# Mutating a nanobody against phosphoribosylglycinamide formyltransferase

The target is a bacterial phosphoribosylglycinamide formyltransferase, an enzyme of purine biosynthesis, and the binder is a 117-residue nanobody.

Target sequence, possibly one domain of the protein: MHINELKNFDSKADYERKIIEWLTAEKVEWIVLAGYMKLIGDHILNAYDRRILNIHPSLLPKFKGKDAIGQAFDSGETVTGTTVHYVDSGMDTGEIIEQRSCKIYPDDTKEQLEERIKEIEHQLYPEVIAKIIQ

Starting nanobody: QVQLQESGGGLVQAGGSLRLSCKASGITLSTYFVTWYRQAPGKERELVALINTFGGTYTVDSVKGRFTISRDNVQNTVYLEMNNLKPEDTAVYYCNADGARTPDDYWGQGTQVTVSS

The target site combines helical residues (Ala13, Arg17, Ile20, Thr24, Asp42, His43, Asn46, Ala47) with loop residues (Lys27, Val28, Glu29, Tyr48, Asp49, Arg51). Numbering is sequential along each chain and follows no antibody scheme.

The nanobody initially presents Phe33 from CDR1, several residues between Asn52 and Tyr58 from CDR2, and Asp98 and Arg101 from CDR3, while framework residues Asp61 and Lys64 meet target His43. Each variant is made from, and compared with, the best design so far, called the parent sequence. All structures and binding changes here come from computational prediction, not measurement.

## Phe54→Gly/Ala100→Lys

This pair is expected to hurt binding severely. In the parent, the nanobody's Phe54 lies against target Glu29, Tyr48 and Arg51, whereas its Ala100 only grazes Lys27 and Glu29. The variant has no reliable pose. Removing the ring is a plausible cause, but the added lysine could contribute too.

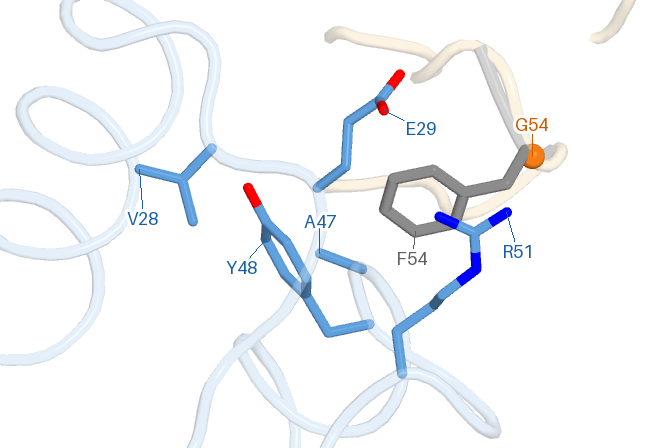
Phe54→Gly laid onto the parent's pose near Glu29, Tyr48 and Arg51, with the old side chain gray, the new residue orange and target residues blue. Each close-up shows one of several predicted models, with close polar atoms joined by dashes; only those that persist from model to model count as bonds in the text.

## Thr53→Arg

Arginine here is expected to hurt greatly. The nanobody's Thr53 hydrogen-bonds to target Glu29, and although arginine could in principle pair with that carboxylate, no convincing complex emerges. The long side chain may not fit where the compact threonine sits.

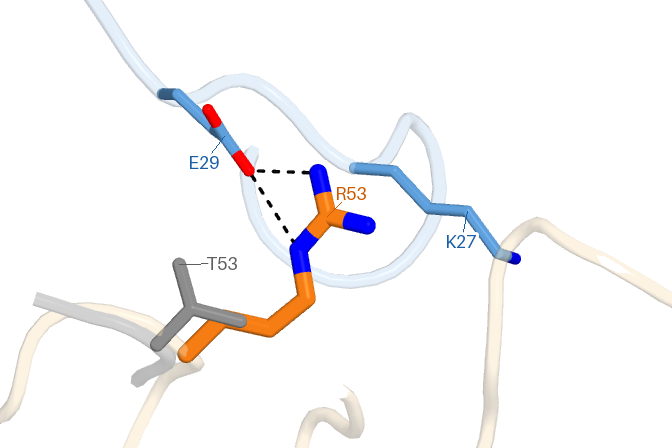
Thr53→Arg beside target Lys27 and Glu29.

## Gly56→Asn/Ala100→Ser

Together these mutations are expected to hurt badly. Both original residues make only marginal contact, Gly56 with target Asn46 and Ala47, and Ala100 with target Lys27 and Glu29. Yet the variant cannot be docked with confidence, a result those light contacts do not explain.

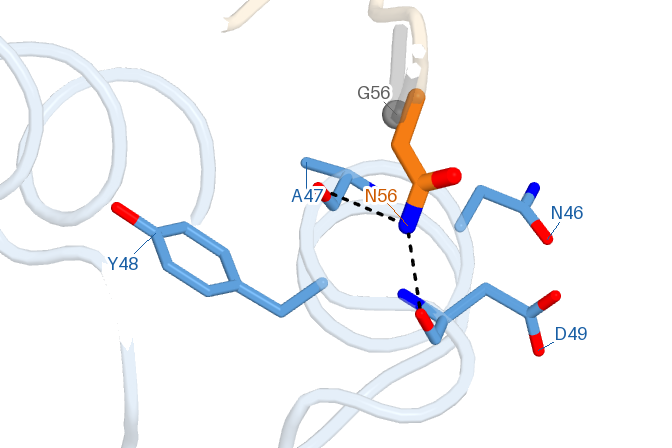
Gly56→Asn near target Asn46, Ala47, Tyr48 and Asp49.

## Tyr58→Asn/Ala100→Leu

This combination is expected to do great harm. The nanobody's Tyr58 rests on target Arg17, Ile20 and His43, a surface that a small amide would cover poorly. The variant's placement is uncertain, and any effect of leucine at the lightly engaged position 100 cannot be separated out.

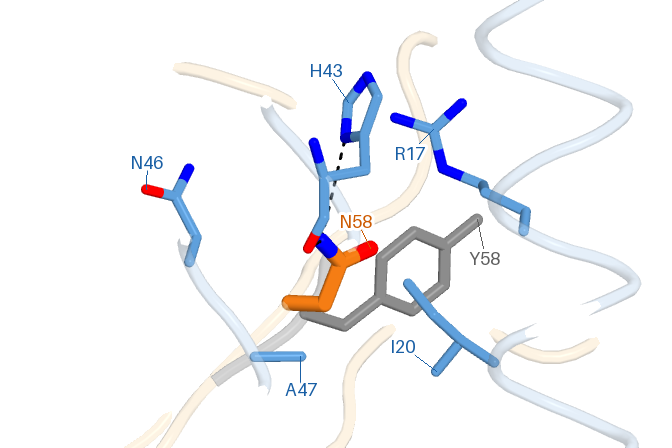
Tyr58→Asn facing target Arg17, Ile20 and His43.

## Leu50→Tyr

Tyrosine at position 50 is expected to hurt substantially. The nanobody's Leu50 just reaches target Ile20 and Thr24, and the larger ring yields no dependable pose. A light contact need not mean spare room, and this position may require a particular size and shape.

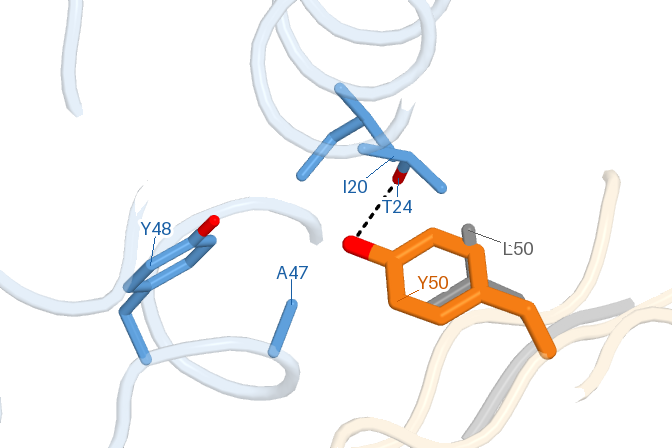
Leu50→Tyr near target Ile20, Thr24, Ala47 and Tyr48.

## Gly56→Ser

Even this small addition is expected to hurt severely. Gly56 skims target Asn46 and Ala47, next to the nanobody's Thr57, whose backbone hydrogen-bonds to the backbones of both. With serine, the pose becomes unreliable. Glycine may permit a turn or close approach that side chains disturb, which would also fit the earlier asparagine variant.

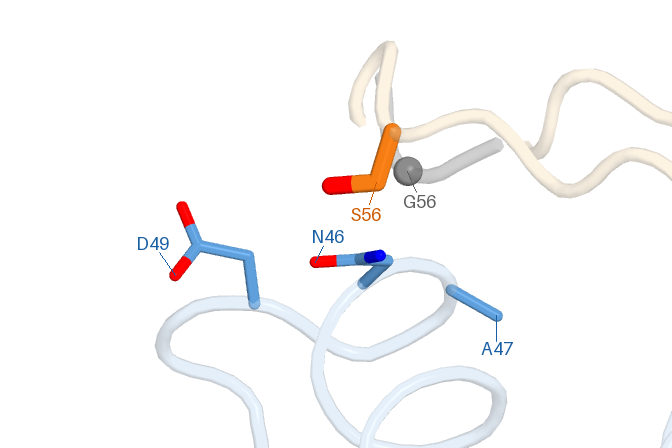
Gly56→Ser beside target Asn46, Ala47 and Asp49.

## Tyr58→Thr/Arg101→Tyr

These two mutations are expected to hurt considerably. They remove the nanobody's ring from target Arg17, Ile20 and His43, along with the charge that forms a salt bridge to target Glu29. No trustworthy pose remains, and the cost cannot be divided between the two positions.

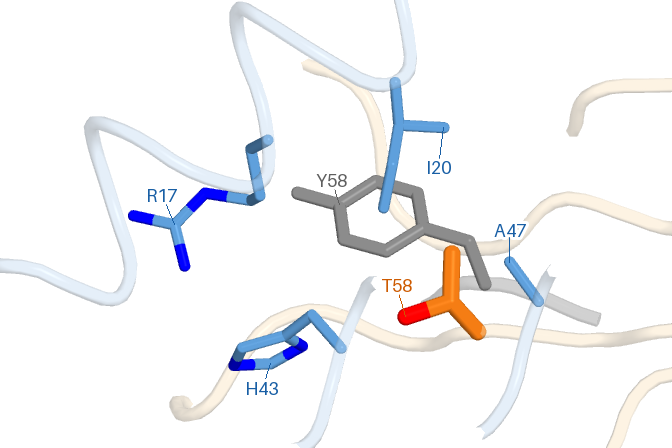
Tyr58→Thr opposite target Arg17, Ile20 and His43.

## Tyr58→His

Histidine is expected to hurt sharply, and this time position 58 changes alone. Tyrosine's packing against target Arg17, Ile20 and His43 gives way to an ill-defined complex. Aromaticity by itself seems insufficient, perhaps because histidine is too small and polar to cover Ile20.

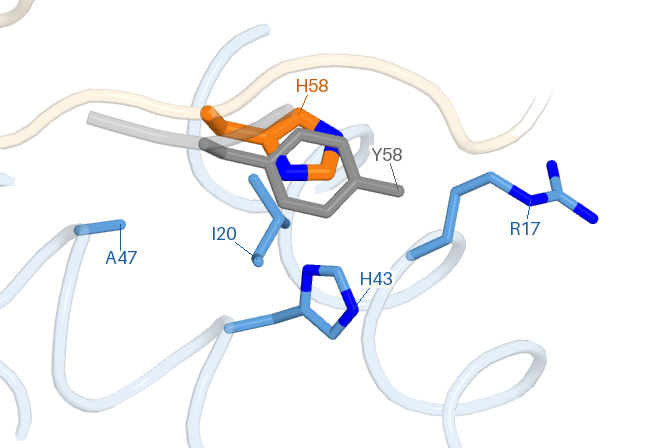
Tyr58→His alongside target Arg17, Ile20 and His43.

## Ala100→Gly

This mutation is expected to make little difference, and the parent stays. Alanine brushes target Lys27 and Glu29, while glycine brushes only Lys27. The nanobody also loses Lys64's contact with His43 and Arg101's salt bridge to Glu29, suggesting that neither is indispensable.

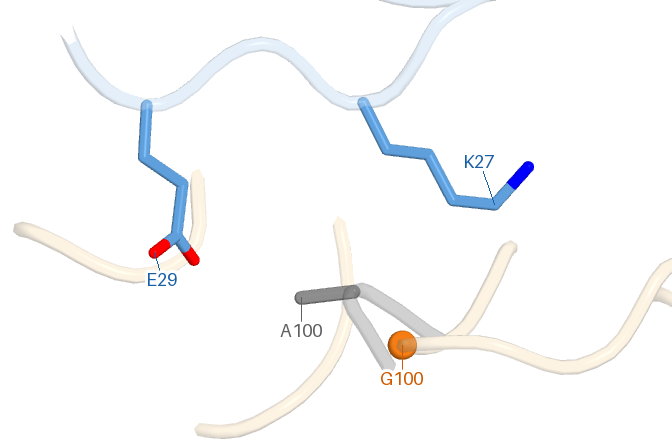
Ala100→Gly near target Lys27 and Glu29.

## Phe54→Val/Arg101→Asn

This pair is expected to hurt a great deal. Valine is hydrophobic but lacks the broad face that the nanobody's Phe54 offers target Glu29, Tyr48 and Arg51, and asparagine cannot keep Arg101's salt bridge. The variant finds no credible pose. Since the preceding variant tolerates losing that bridge, the missing ring is the likelier cause, though it is not isolated.

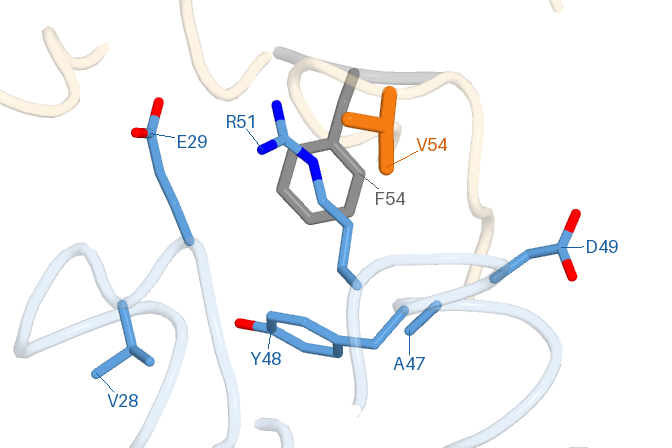
Phe54→Val among target Glu29, Ala47, Tyr48 and Arg51.

## Tyr58→Glu/Gly99→Ala

The two changes are expected to hurt heavily. Glutamate might seem a partner for target Arg17, but it replaces the ring covering Ile20 and His43 with a charge. Alanine adds a methyl group where the nanobody's Gly99 lightly meets target Lys27. Either could account for the unresolved pose.

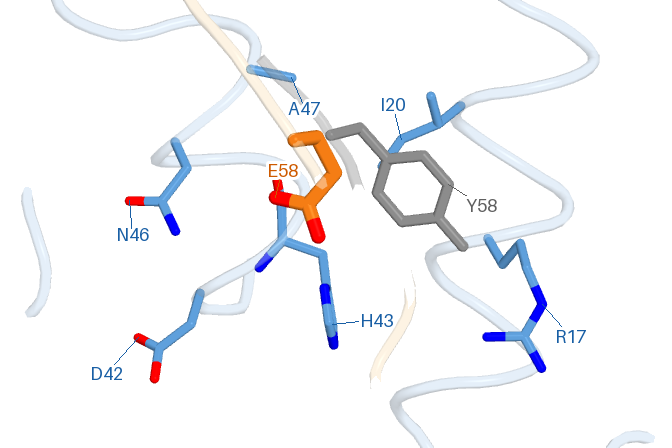
Tyr58→Glu near target Arg17, Ile20, Asp42 and His43.

## Phe33→Tyr

Adding this hydroxyl is expected to help, and the variant becomes the parent sequence. The nanobody's Tyr33 packs against target Thr24 and Lys27 just as phenylalanine does, while Thr53's hydrogen bond to Glu29 disappears. A ring with a polar tip may suit these partly polar neighbors, but no new contact explains the gain.

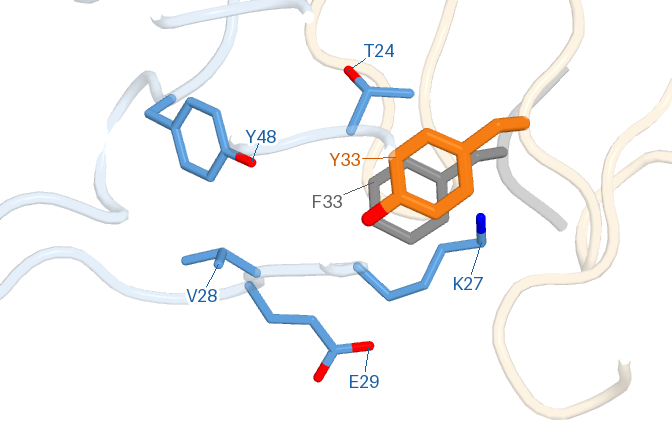
Phe33→Tyr against target Thr24 and Lys27.

## Leu50→Val

Shortening this side chain is expected to hurt markedly. Leucine lightly contacts target Ile20 and Thr24, but valine reaches only Thr24, and the nanobody's Thr57 loses its backbone hydrogen bond to Asn46. With both a larger and a smaller replacement faring poorly, leucine may be a spacer that helps seat CDR2.

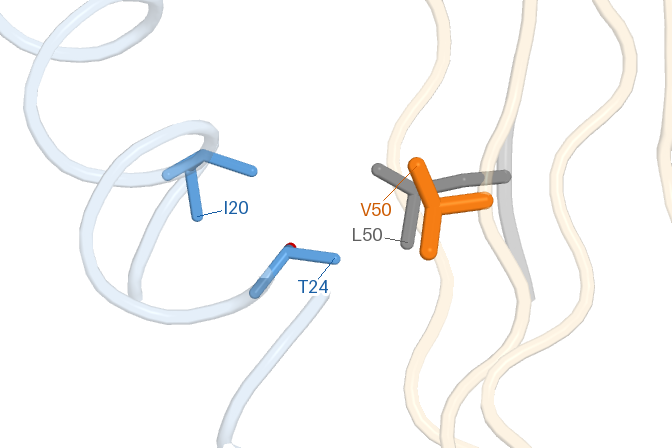
Leu50→Val facing target Ile20 and Thr24.

## Tyr33→Trp/Thr59→Ala

This pair is expected to neither help nor hurt appreciably, so it is not carried forward. Tryptophan keeps the packing on target Thr24 and Lys27, and alanine, like threonine, scarcely meets His43. The nanobody's Leu50 now packs against Thr24 and its Asp98 against Lys27, but Arg101's salt bridge goes. Position 33 appears to have room for a larger ring.

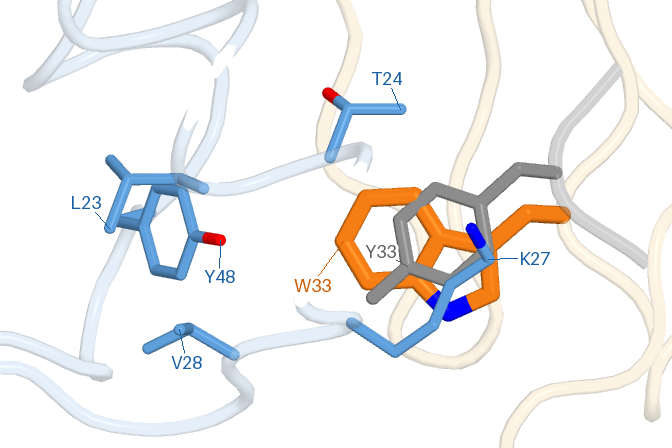
Tyr33→Trp beside target Thr24, Lys27 and Val28.

## Asn52→Tyr/Phe54→Trp

These mutations are expected to help greatly, and both pass into the new parent sequence. The nanobody's Asn52 offers a hydrogen bond to the backbone of target Ala47, whereas Tyr52 packs against Thr24, Ala47 and Tyr48 and hydrogen-bonds to Thr24. Trp54 retains phenylalanine's contacts with Glu29, Tyr48 and Arg51 and takes over the bonding to Ala47's backbone, which its indole NH can do and a phenyl ring cannot.

Elsewhere in the nanobody, Leu50 settles against Thr24 and Gly99's backbone gains a hydrogen bond to Lys27. The pair seems to bury more surface while keeping Ala47's backbone satisfied, but neither mutation can be credited alone.

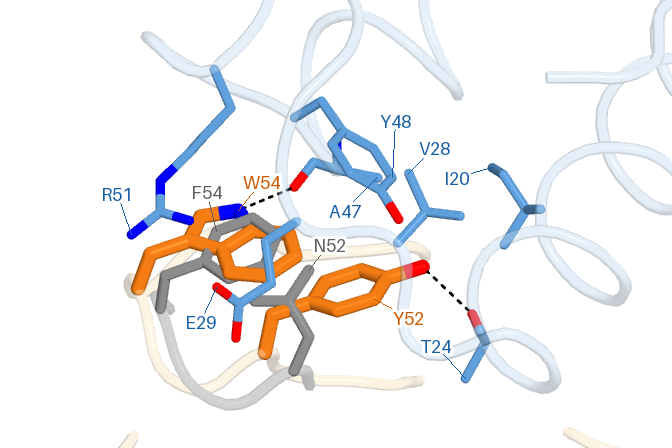
Asn52→Tyr/Phe54→Trp with target Thr24, Glu29, Ala47, Tyr48 and Arg51.

## Trp54→Arg

Arginine is expected to hurt drastically. Tryptophan's packing on target Glu29, Tyr48 and Arg51 and its hydrogen bond to Ala47 give way to a complex with no clear pose. Arginine might attract Glu29, but it would also approach the positive Arg51. Like the glycine and valine variants, this suggests that the position needs an aromatic face.

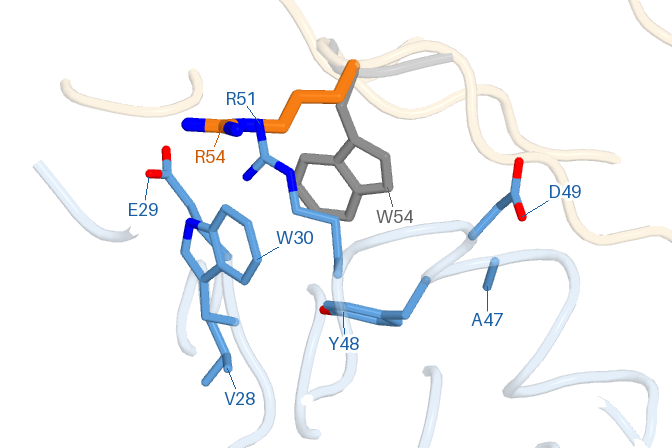
Trp54→Arg laid onto the parent's pose near target Glu29, Ala47, Tyr48 and Arg51.

## Ala100→Val

Valine is expected to leave binding essentially unchanged, and the parent is retained. The nanobody's Ala100 grazes target Lys27, while valine also grazes Glu29, and Gly99's backbone hydrogen bond to Lys27 is lost. Tolerance of both glycine and valine suggests that position 100 is peripheral.

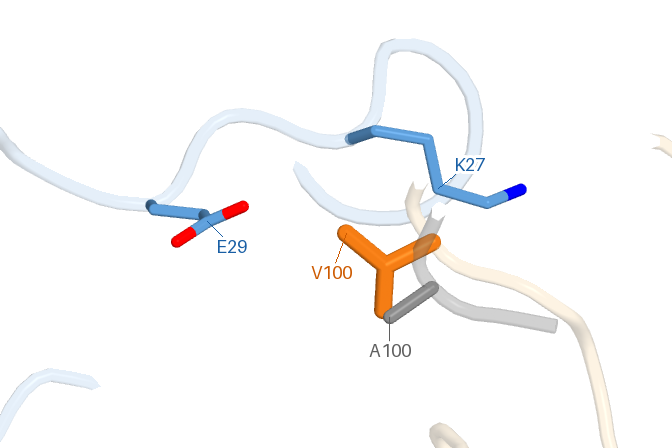
Ala100→Val next to target Lys27 and Glu29.

## Tyr58→Phe/Thr59→Ser

No real change in binding is expected from this pair, and it is not kept. In the parent, Tyr58 packs against target Ile20 and His43, and phenylalanine covers both plus Arg17. Serine preserves threonine's faint contact with His43, while the nanobody's Leu50 loses its packing on Thr24. Set against the other replacements at 58, this suggests that the six-membered ring matters more than the hydroxyl.

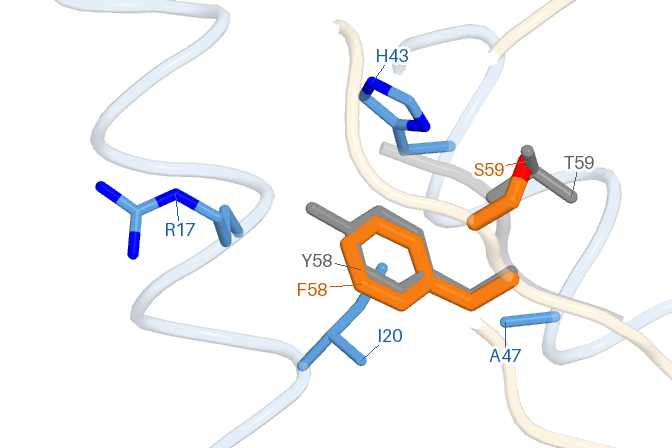
Tyr58→Phe/Thr59→Ser near target Arg17, Ile20 and His43.

## The final design

The best design overall carries Phe33→Tyr/Asn52→Tyr/Phe54→Trp. Its interface is modelled with confidence, and it is predicted to bind far better than the starting nanobody.

Final sequence: QVQLQESGGGLVQAGGSLRLSCKASGITLSTYYVTWYRQAPGKERELVALIYTWGGTYTVDSVKGRFTISRDNVQNTVYLEMNNLKPEDTAVYYCNADGARTPDDYWGQGTQVTVSS

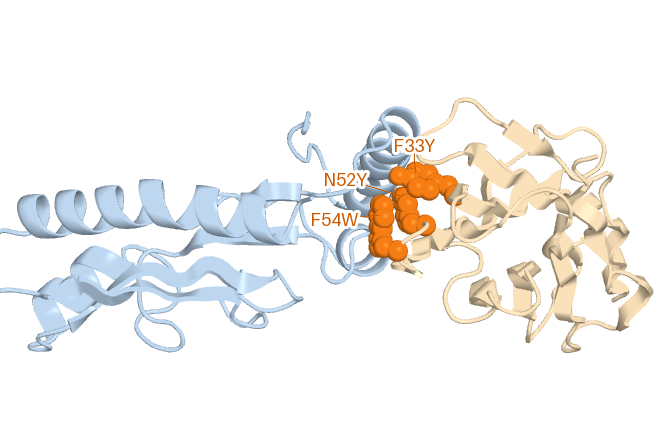
The whole final complex, with the target pale blue, the nanobody pale orange and the side chains that differ from the start shown as orange spheres.

## What this target wants from a binder

The predictions favor an interface carried by aromatic rings, mostly in CDR2. Nanobody Tyr52 and Trp54 together cover the target around Thr24, Glu29, Ala47, Tyr48 and Arg51, each adding a hydrogen bond. Position 58 calls for tyrosine or phenylalanine over target Ile20 and His43. At position 33, against target Thr24 and Lys27, tyrosine is preferred to phenylalanine, and tryptophan appears tolerated.

Around these rings, the predictions favor keeping Leu50, Gly56 and the compact Thr53, with Thr57's backbone bonded to target Asn46 and Ala47. Asp98's salt bridge to target Lys27 and Asp61's hydrogen bond to His43 persist, though neither is tested by mutation. Positions 59 and 100 seem to accept small side chains, and Arg101's salt bridge can lapse with little predicted cost.

The changes to avoid are removing the ring at 54, placing a smaller or charged residue at 58, resizing Leu50, adding a side chain at 56, and introducing arginine at 53 or 54 merely because target Glu29 is nearby.